# Nanobody variants against a Sel1 repeat family protein

The nanobody covers a mostly helical surface of a bacterial Sel1 repeat family protein. Glutamates and lysines lie among aromatic side chains, small alanine and glycine residues, and short loops. Every structure and outcome described here is computed, and none comes from an experiment.

Target sequence: MNETPSPRPLSQAGEEDKTRLLPPAGEERVEKFRATLVGSEPPAGASLALQTLWWEAKGDWQKAHACAQKDEGLTGSIVHAYLHRKEGDLSNARYWYNRAGRPPVEGPFEDEWAALAAELLSA

Starting nanobody: QLQLVESGGGLVQAGGSMRLSCAASRNFEHLITGWHRQAPGKQRELVAKIFHFLPDYADSVKGRFTISRDNTKNTVYLQMNSLKVEDTAVYYCAAKRASSDKYYWGQGTQVTVSS

This is the structural model for those sequences.
């Protein structure tokens, strides 16, 4: 919950490992984005690609897919690939990875979701 | 071909606790998973579900039950505390894709809460 980074106190335990290291800025942005999932709507101003990830995490595949279809660029293609990979339509996922110019992803879906969110939030 | 196997049910006194487990035959990270229950003479109802680590609970169990999932063990758990006689039911593990209405069901495990 510590939102804005505070300056470190002079005393400390701190700089070595006892400060409960703050996550890198990208991870902090992803955690803030993930925290919005308790709400009923994506954060205001979220891109279509971010909305795709948001609705997918809520389990609303229809809304996620609609958002992905509206984003005709590379970011739309990569989140579209993720949707189809997670639903198990691997041939369609491969099509969208190719359209995004990326190799197909394997491994935990949570890792892909977080990596995509980090990328999209930093853009 | 996803198979779900429940365990941990049985008899417990009111006010007690019980933990149910559901082992999946393969990775289920991409699925909405959870627990439903059916009391005698009643319709099967959702108890708790979890997707993307976001839990959701029926009002009747909020604050007493906790769902969790361990993707490395392909297992979903239901911790049931402060059990009431009204919680007596067959508890079913369930899974589905977010994009589909088709459920995979376990065989069910009986939970009986005695006063």
């Amino acid at each position: 919950m510590n939102e804005t980074p505070s300056p470190r106190p002079l005393s400390q335990a701190g700089e070595e490992d006892k400060t409960r290291l703050l996550p890198p800025a990208g991870e902090e942005r992803v955690e803030k984005f993930r925290a919005t999932l308790v709400g009923s709507e994506p954060p205001a101003g979220a891109s279509l690609a971010l909305q795709t990830l948001w609705w997918e995490a809520k389990g609303d595949w229809q809304k996620a897919h609609a958002c992905a279809q509206k984003d005709e660029g590379l970011t739309g293609s990569i989140v579209h690939a993720y949707l189809h990979r997670k639903e198990g339509d691997l041939s369609n996922a491969r099509y969208w990875y190719n359209r995004a110019g990326r190799p197909p992803v394997e491994g935990p879906f949570e890792d892909e979701w977080a990596a995509l969110a980090a990328e999209l939030l930093s853009a | 071909q996803l198979q779900l196997v429940e365990s941990g049910g049985g008899l417990v006194q009111a006010g007690g606790s019980m933990r149910l487990s559901c082992a999946a035959s393969r990775n289920f990270e991409h699925l909405i998973t959870g627990w439903h229950r059916q009391a005698p003479g009643k319709q099967r109802e959702l108890v708790a579900k979890i997707f993307h680590f976001l839990p959701d609970y029926a009002d009747s169990v909020k604050g007493r039950f906790t769902i969790s999932r361990d993707n490395t063990k392909n297992t979903v758990y239901l911790q049931m505390n402060s059990l009431k006689v009204e919680d007596t039911a067959v508890y079913y593990c369930a899974a589905k894709r977010a994009s589909s209405d088709k459920y995979y069901w376990g065989q069910g495990t009986q939970v009986t809460v005695s006063s």

Numbering runs sequentially along each chain, without an antibody scheme. At the start, CDR1 meets target Lys86 and Pro108 to Glu110, CDR2 spans the surface from target Glu56 to Trp113, and CDR3 reaches target Gly59, Trp61 and Glu87. Each step mutates the current lead, the best nanobody so far, and is compared with it.

## 1. His30Asn

His30Asn in CDR1 is superior by the score and becomes the current lead. Like histidine, asparagine rests against target Lys86 and Phe109, but it adds a hydrogen bond to the Lys86 backbone. The compact amide probably suits the distance to that backbone better than the ring.

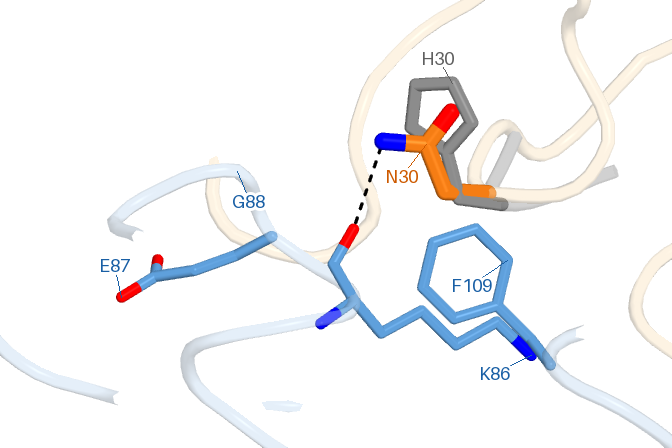
His30Asn, with the old side chain gray, the new one orange, and target Lys86, Glu87, Gly88 and Phe109 blue. In every panel, a dashed line is a polar contact in that particular model; only those that persist from model to model count as bonds in the text.

## 2. Asn30Leu and Phe53Trp

Together, Asn30Leu and Phe53Trp are far inferior by the score, with no reliable placement on the target. Leucine cannot make the side-chain hydrogen bond to target Lys86, and tryptophan enlarges a CDR2 ring that lies against target Arg34 and Glu110. Either mutation could be responsible.

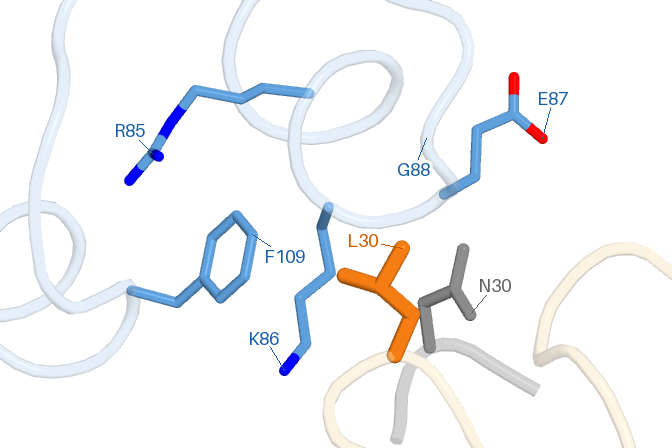
Asn30Leu beside target Arg85, Lys86, Glu87 and Phe109.

## 3. Phe53Leu

By the score, Phe53Leu is far inferior. The lead's phenylalanine touches target Arg34 and Glu110, whereas the variant has no dependable bound structure. A flat ring may cover those long side chains better than a smaller, branched leucine.

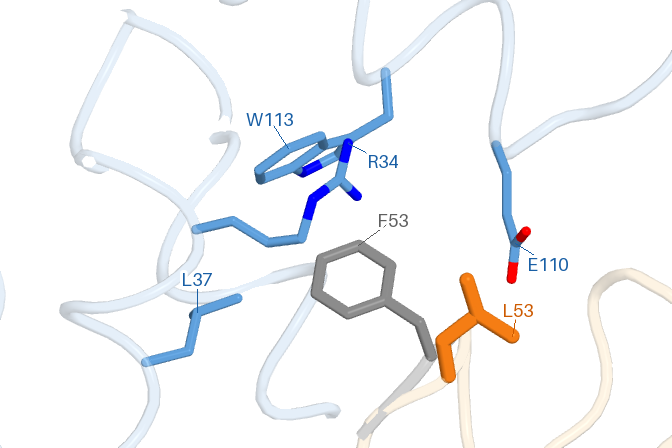
Phe53Leu overlaid on the earlier pose, with target Arg34, Leu37, Glu110 and Trp113.

## 4. Leu54Asp

Leu54Asp in CDR2 is inferior by a wide margin. Leucine sits against target Leu37 and Lys58, and the model cannot confidently dock the aspartate variant. Despite the nearby lysine, a carboxylate is probably a poor replacement for nonpolar contact with Leu37.

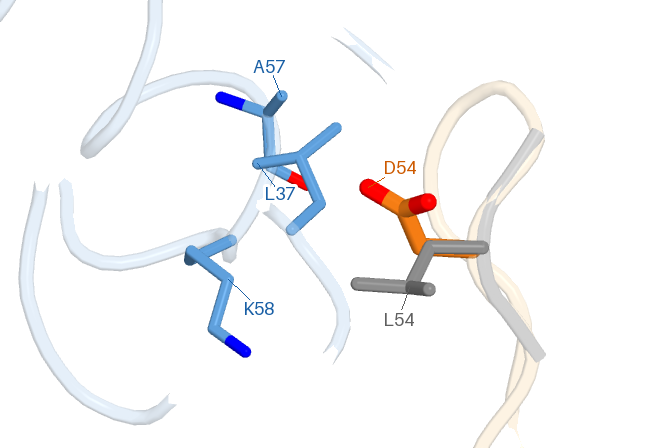
Leu54Asp laid onto the earlier pose near target Leu37, Ala57 and Lys58.

## 5. His52Tyr

The score rates His52Tyr, also in CDR2, far inferior. Histidine fits against target Ala57 and Trp113 while hydrogen bonding to Lys86. With tyrosine the binding mode is uncertain, perhaps because the larger ring cannot combine that fit with a polar contact.

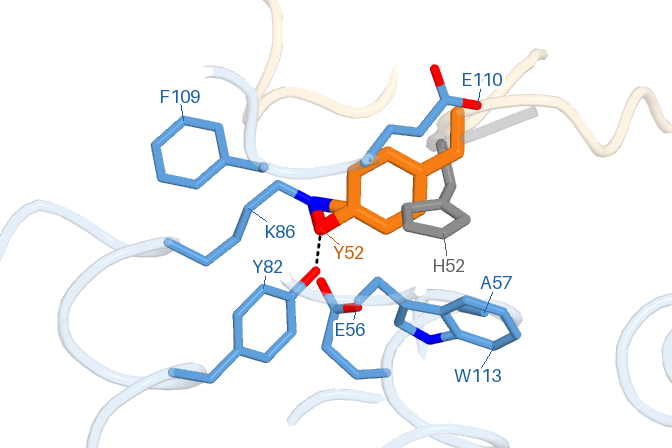
His52Tyr among target Ala57, Lys86, Glu110 and Trp113.

## 6. His52Tyr and Ala98Val

Pairing His52Tyr with Ala98Val is also far inferior by the score, and no trustworthy complex emerges. Valine adds branching where the CDR3 alanine meets target Gly59. Since His52Tyr alone causes a large loss, the effect of valine remains unknown.

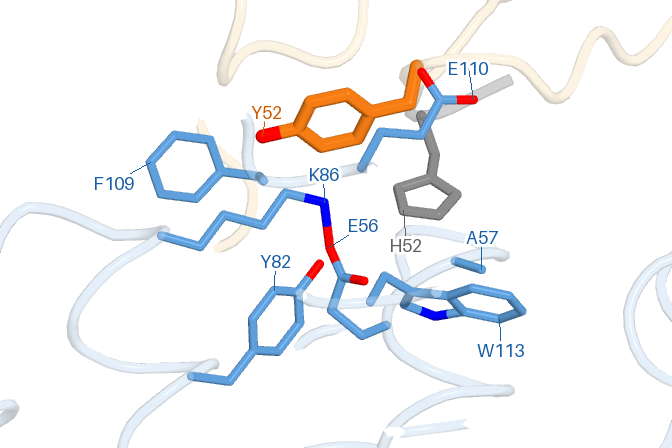
His52Tyr from the double mutant, with target Ala57, Tyr82, Lys86 and Trp113.

## 7. Ser99Asp

Ser99Asp gives a greatly inferior design by the score. This CDR3 serine touches target Trp61 and hydrogen bonds to Glu87. The variant's contacts cannot be assigned, but replacing a hydroxyl donor with a negative charge beside glutamate plausibly turns attraction into repulsion.

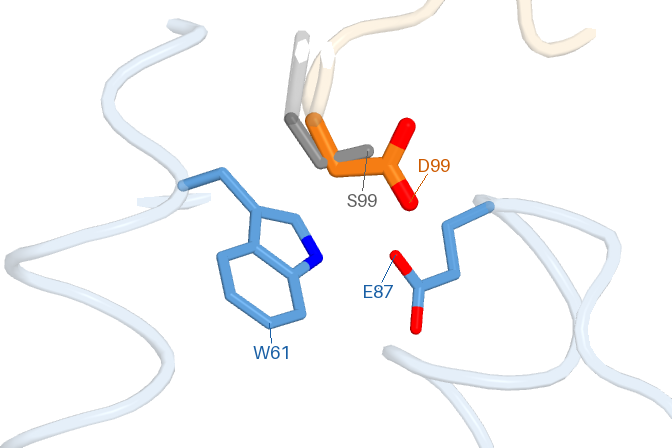
Ser99Asp superimposed on the earlier pose beside target Trp61 and Glu87.

## 8. Ala98Leu

With Ala98Leu, the nanobody is far inferior by the score and lacks a convincing docked position. Alanine's methyl group lies against target Gly59. Glycine allows a close approach to the backbone, which may leave too little room for leucine.

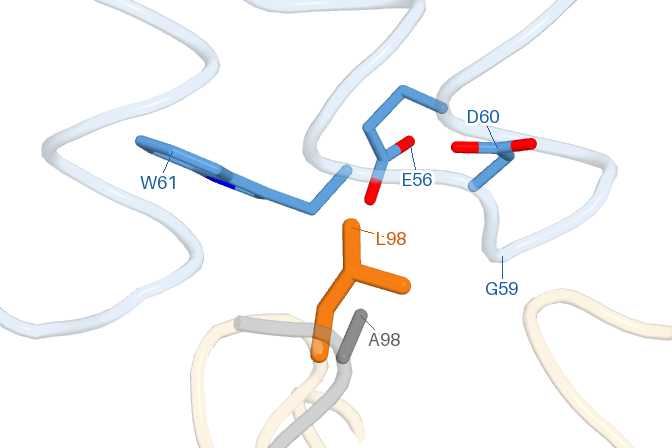
Ala98Leu placed on the earlier pose, with target Glu56, Gly59, Asp60 and Trp61.

## 9. Glu29Asp and Leu54Met

The combination of Glu29Asp and Leu54Met is far inferior by the score. Binder Glu29 lies along target Pro108 and Phe109 and hydrogen bonds to the backbone of Phe109 and Glu110, while binder Leu54 meets target Leu37 and Lys58. The variant's orientation is unresolved. A shorter acid, a more flexible methionine, or both could account for the loss.

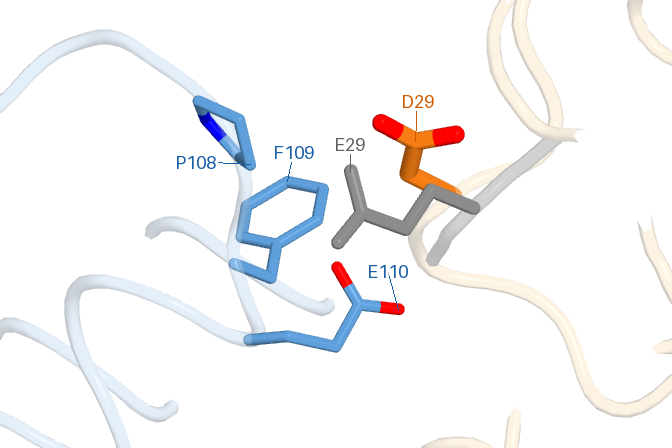
Glu29Asp next to target Pro108, Phe109 and Glu110.

## 10. Ala98Lys

Ala98Lys is far inferior to the current lead by the score. No reliable interface replaces alanine's contact with target Gly59, even though the target has acidic residues nearby. As with leucine, size seems the likely obstacle.

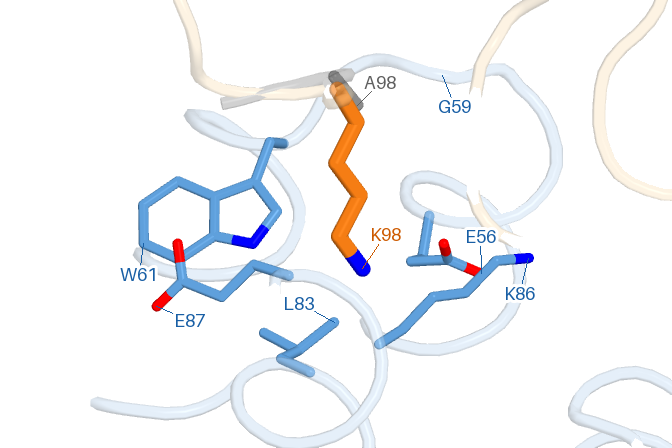
Ala98Lys overlaid on the earlier pose near target Glu56, Gly59, Trp61 and Glu87.

## 11. Phe51Thr and Ala98Ser

Phe51Thr with Ala98Ser proves far inferior by the score, leaving the complex poorly defined. The CDR2 phenylalanine spans target Glu56, Ala57, Gly59 and Lys86, a surface threonine is probably too small to cover. Serine also adds polarity against target Gly59, so the two effects cannot be separated.

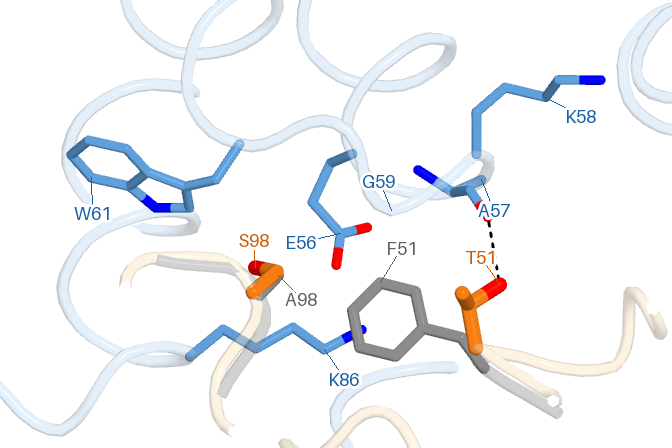
Phe51Thr and Ala98Ser facing target Glu56, Ala57, Gly59, Trp61 and Lys86.

## 12. Asn30Glu

By the score, Asn30Glu is inferior by a large margin. Asparagine bonds to the backbone of target Lys86 and touches Phe109, while the variant cannot be placed with confidence. Glutamate is longer and lacks the amide's donor group, either of which could spoil that bond.

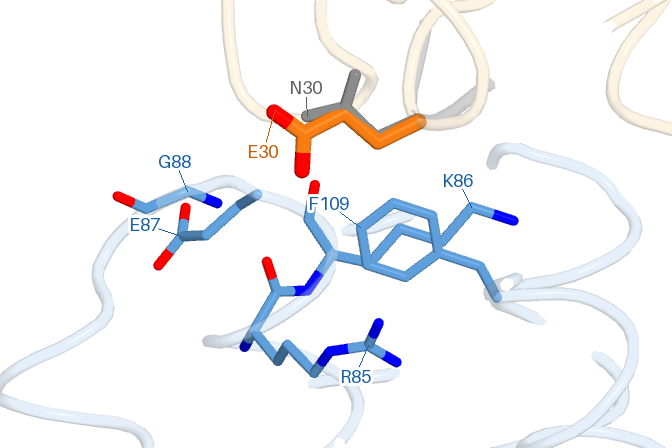
Asn30Glu laid onto the earlier pose, with target Lys86, Glu87, Gly88 and Phe109.

## 13. Phe51Tyr

Phe51Tyr is superior by the score and joins His30Asn in the current lead. The ring keeps its contacts with target Glu56, Ala57, Gly59 and Lys86, and tyrosine adds a hydrogen bond to Glu56. Neighboring binder His52 also gains one to target Glu110. The benefit plausibly comes from adding polar contacts without giving up aromatic coverage.

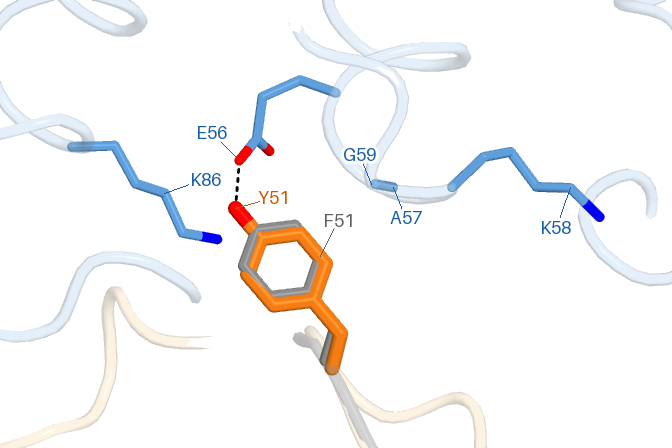
Phe51Tyr against target Glu56, Ala57, Gly59 and Lys86.

## 14. His52Lys

His52Lys comes out far inferior by the score. Histidine now touches target Ala57 and Trp113 and bonds to Glu110. Lysine could in principle pair with that glutamate, yet no credible bound arrangement appears. Together with the tyrosine result, this suggests a need for a compact polar ring.

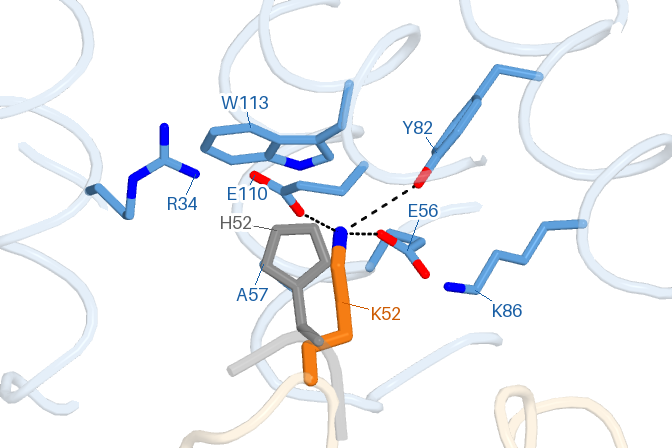
His52Lys among target Glu56, Ala57, Lys86, Glu110 and Trp113.

## 15. Leu54His

The score ranks Leu54His inferior. Histidine retains leucine's contact with target Leu37 and adds a hydrogen bond to its backbone, while binder His52 gains one to target Lys86. These contacts do not explain the decline. As with aspartate, placing a polar group beside the target's leucine may carry a cost.

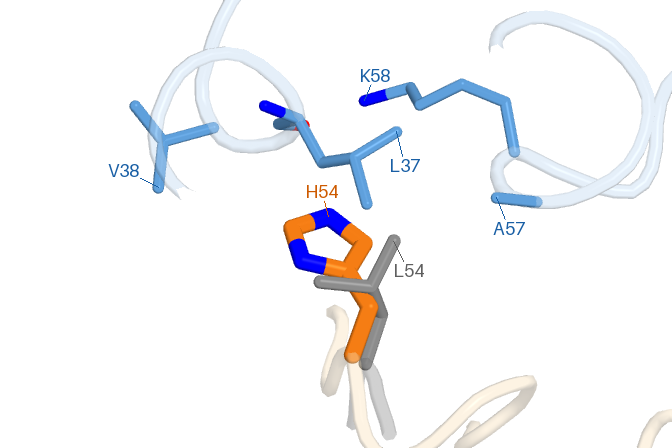
Leu54His beside target Leu37, Val38, Ala57 and Lys58.

## 16. Tyr51Lys

Tyr51Lys makes the design far inferior by the score, and its position on the target becomes uncertain. Tyrosine both bonds to target Glu56 and covers Ala57, Gly59 and Lys86. A flexible positive chain apparently cannot stand in for the ring, even with an acid nearby.

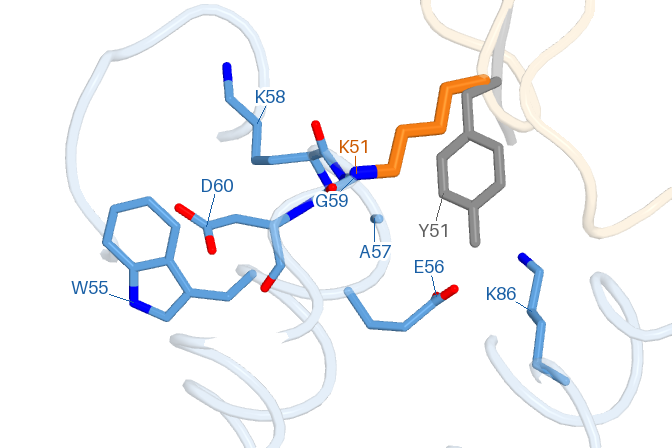
Tyr51Lys superimposed on the earlier pose, with target Glu56, Ala57, Gly59 and Lys86.

## 17. Phe28Ile and Arg97Phe

Phe28Ile and Arg97Phe together are superior by the score, and both enter the current lead. In CDR3, arginine's hydrogen bond to the backbone of target Glu87 gives way to phenylalanine lying against that residue, and binder Ser99 gains packing there too. CDR1 position 28 has no consistent target contact before or after. Better packing around Glu87 may help, but isoleucine could act through loop shape, so neither mutation earns the credit alone.

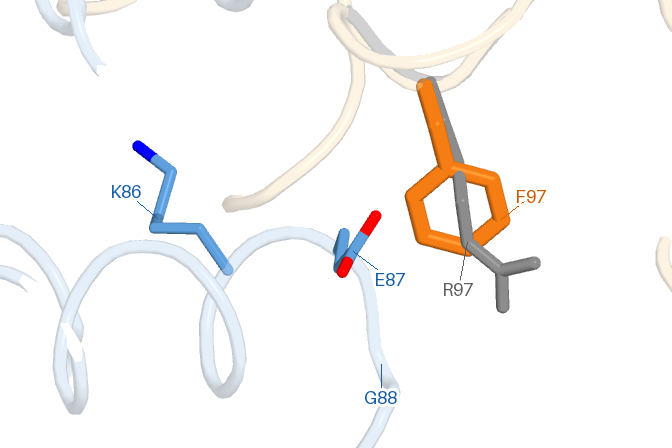
Arg97Phe near target Lys86, Glu87 and Gly88.

## 18. Glu29Asp

On its own, Glu29Asp is inferior by the score. Aspartate still touches target Phe109 but loses the contact with Pro108 and the hydrogen bonds to the backbone of Phe109 and Glu110. With the charge unchanged, the likely cause is its shorter reach.

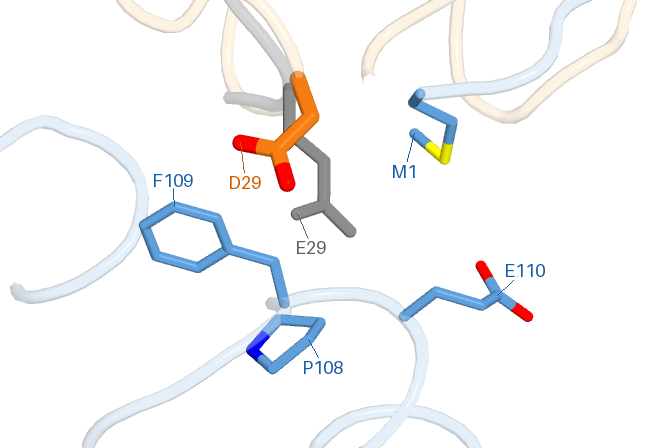
Glu29Asp alongside target Met1, Pro108, Phe109 and Glu110.

## The resulting design and what the target favors

The best design is the lead from step 17, carrying Phe28Ile, His30Asn, Phe51Tyr and Arg97Phe. It is far superior to the start by the score, and its predicted interface is moderately confident.

Final nanobody: QLQLVESGGGLVQAGGSMRLSCAASRNIENLITGWHRQAPGKQRELVAKIYHFLPDYADSVKGRFTISRDNTKNTVYLQMNSLKVEDTAVYYCAAKFASSDKYYWGQGTQVTVSS

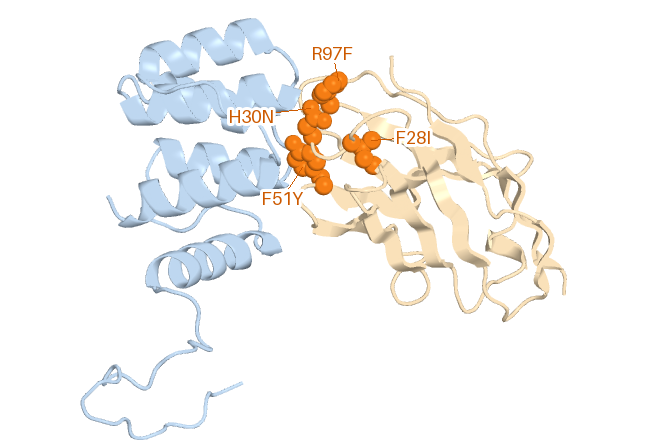
The final complex, with the target pale blue, the nanobody pale orange, and side chains that differ from the start as orange spheres.

In CDR1, the predictions favor side chains that reach the target backbone: the full length of Glu29 for target Phe109 and Glu110, and the short amide of Asn30 for target Lys86.

In CDR2, they favor Tyr51, whose ring covers the target's Glu56 to Gly59 patch and which hydrogen bonds to both Glu56 and Lys86 in the final model. Beside it belong the compact His52, facing target Ala57, Glu110 and Trp113, and the nonpolar Leu54, against target Leu37. Binder Phe53 is preferred to leucine, although it is not among the final design's contacts.

In CDR3, they favor a small Ala98 against target Gly59 and the Ser99 hydroxyl beside target Trp61 and Glu87. Binder Phe97 also lies against Glu87, but is supported only in combination with Ile28.

The predictions argue against shortening binder position 29, removing the ring at 51 or 53, putting tyrosine or lysine at 52, adding bulk at 98, or placing acids at 30, 54 or 99. Extra hydrogen bonds accompany gains at 30 and 51, but histidine at 54 shows that they do not guarantee a better predicted binder.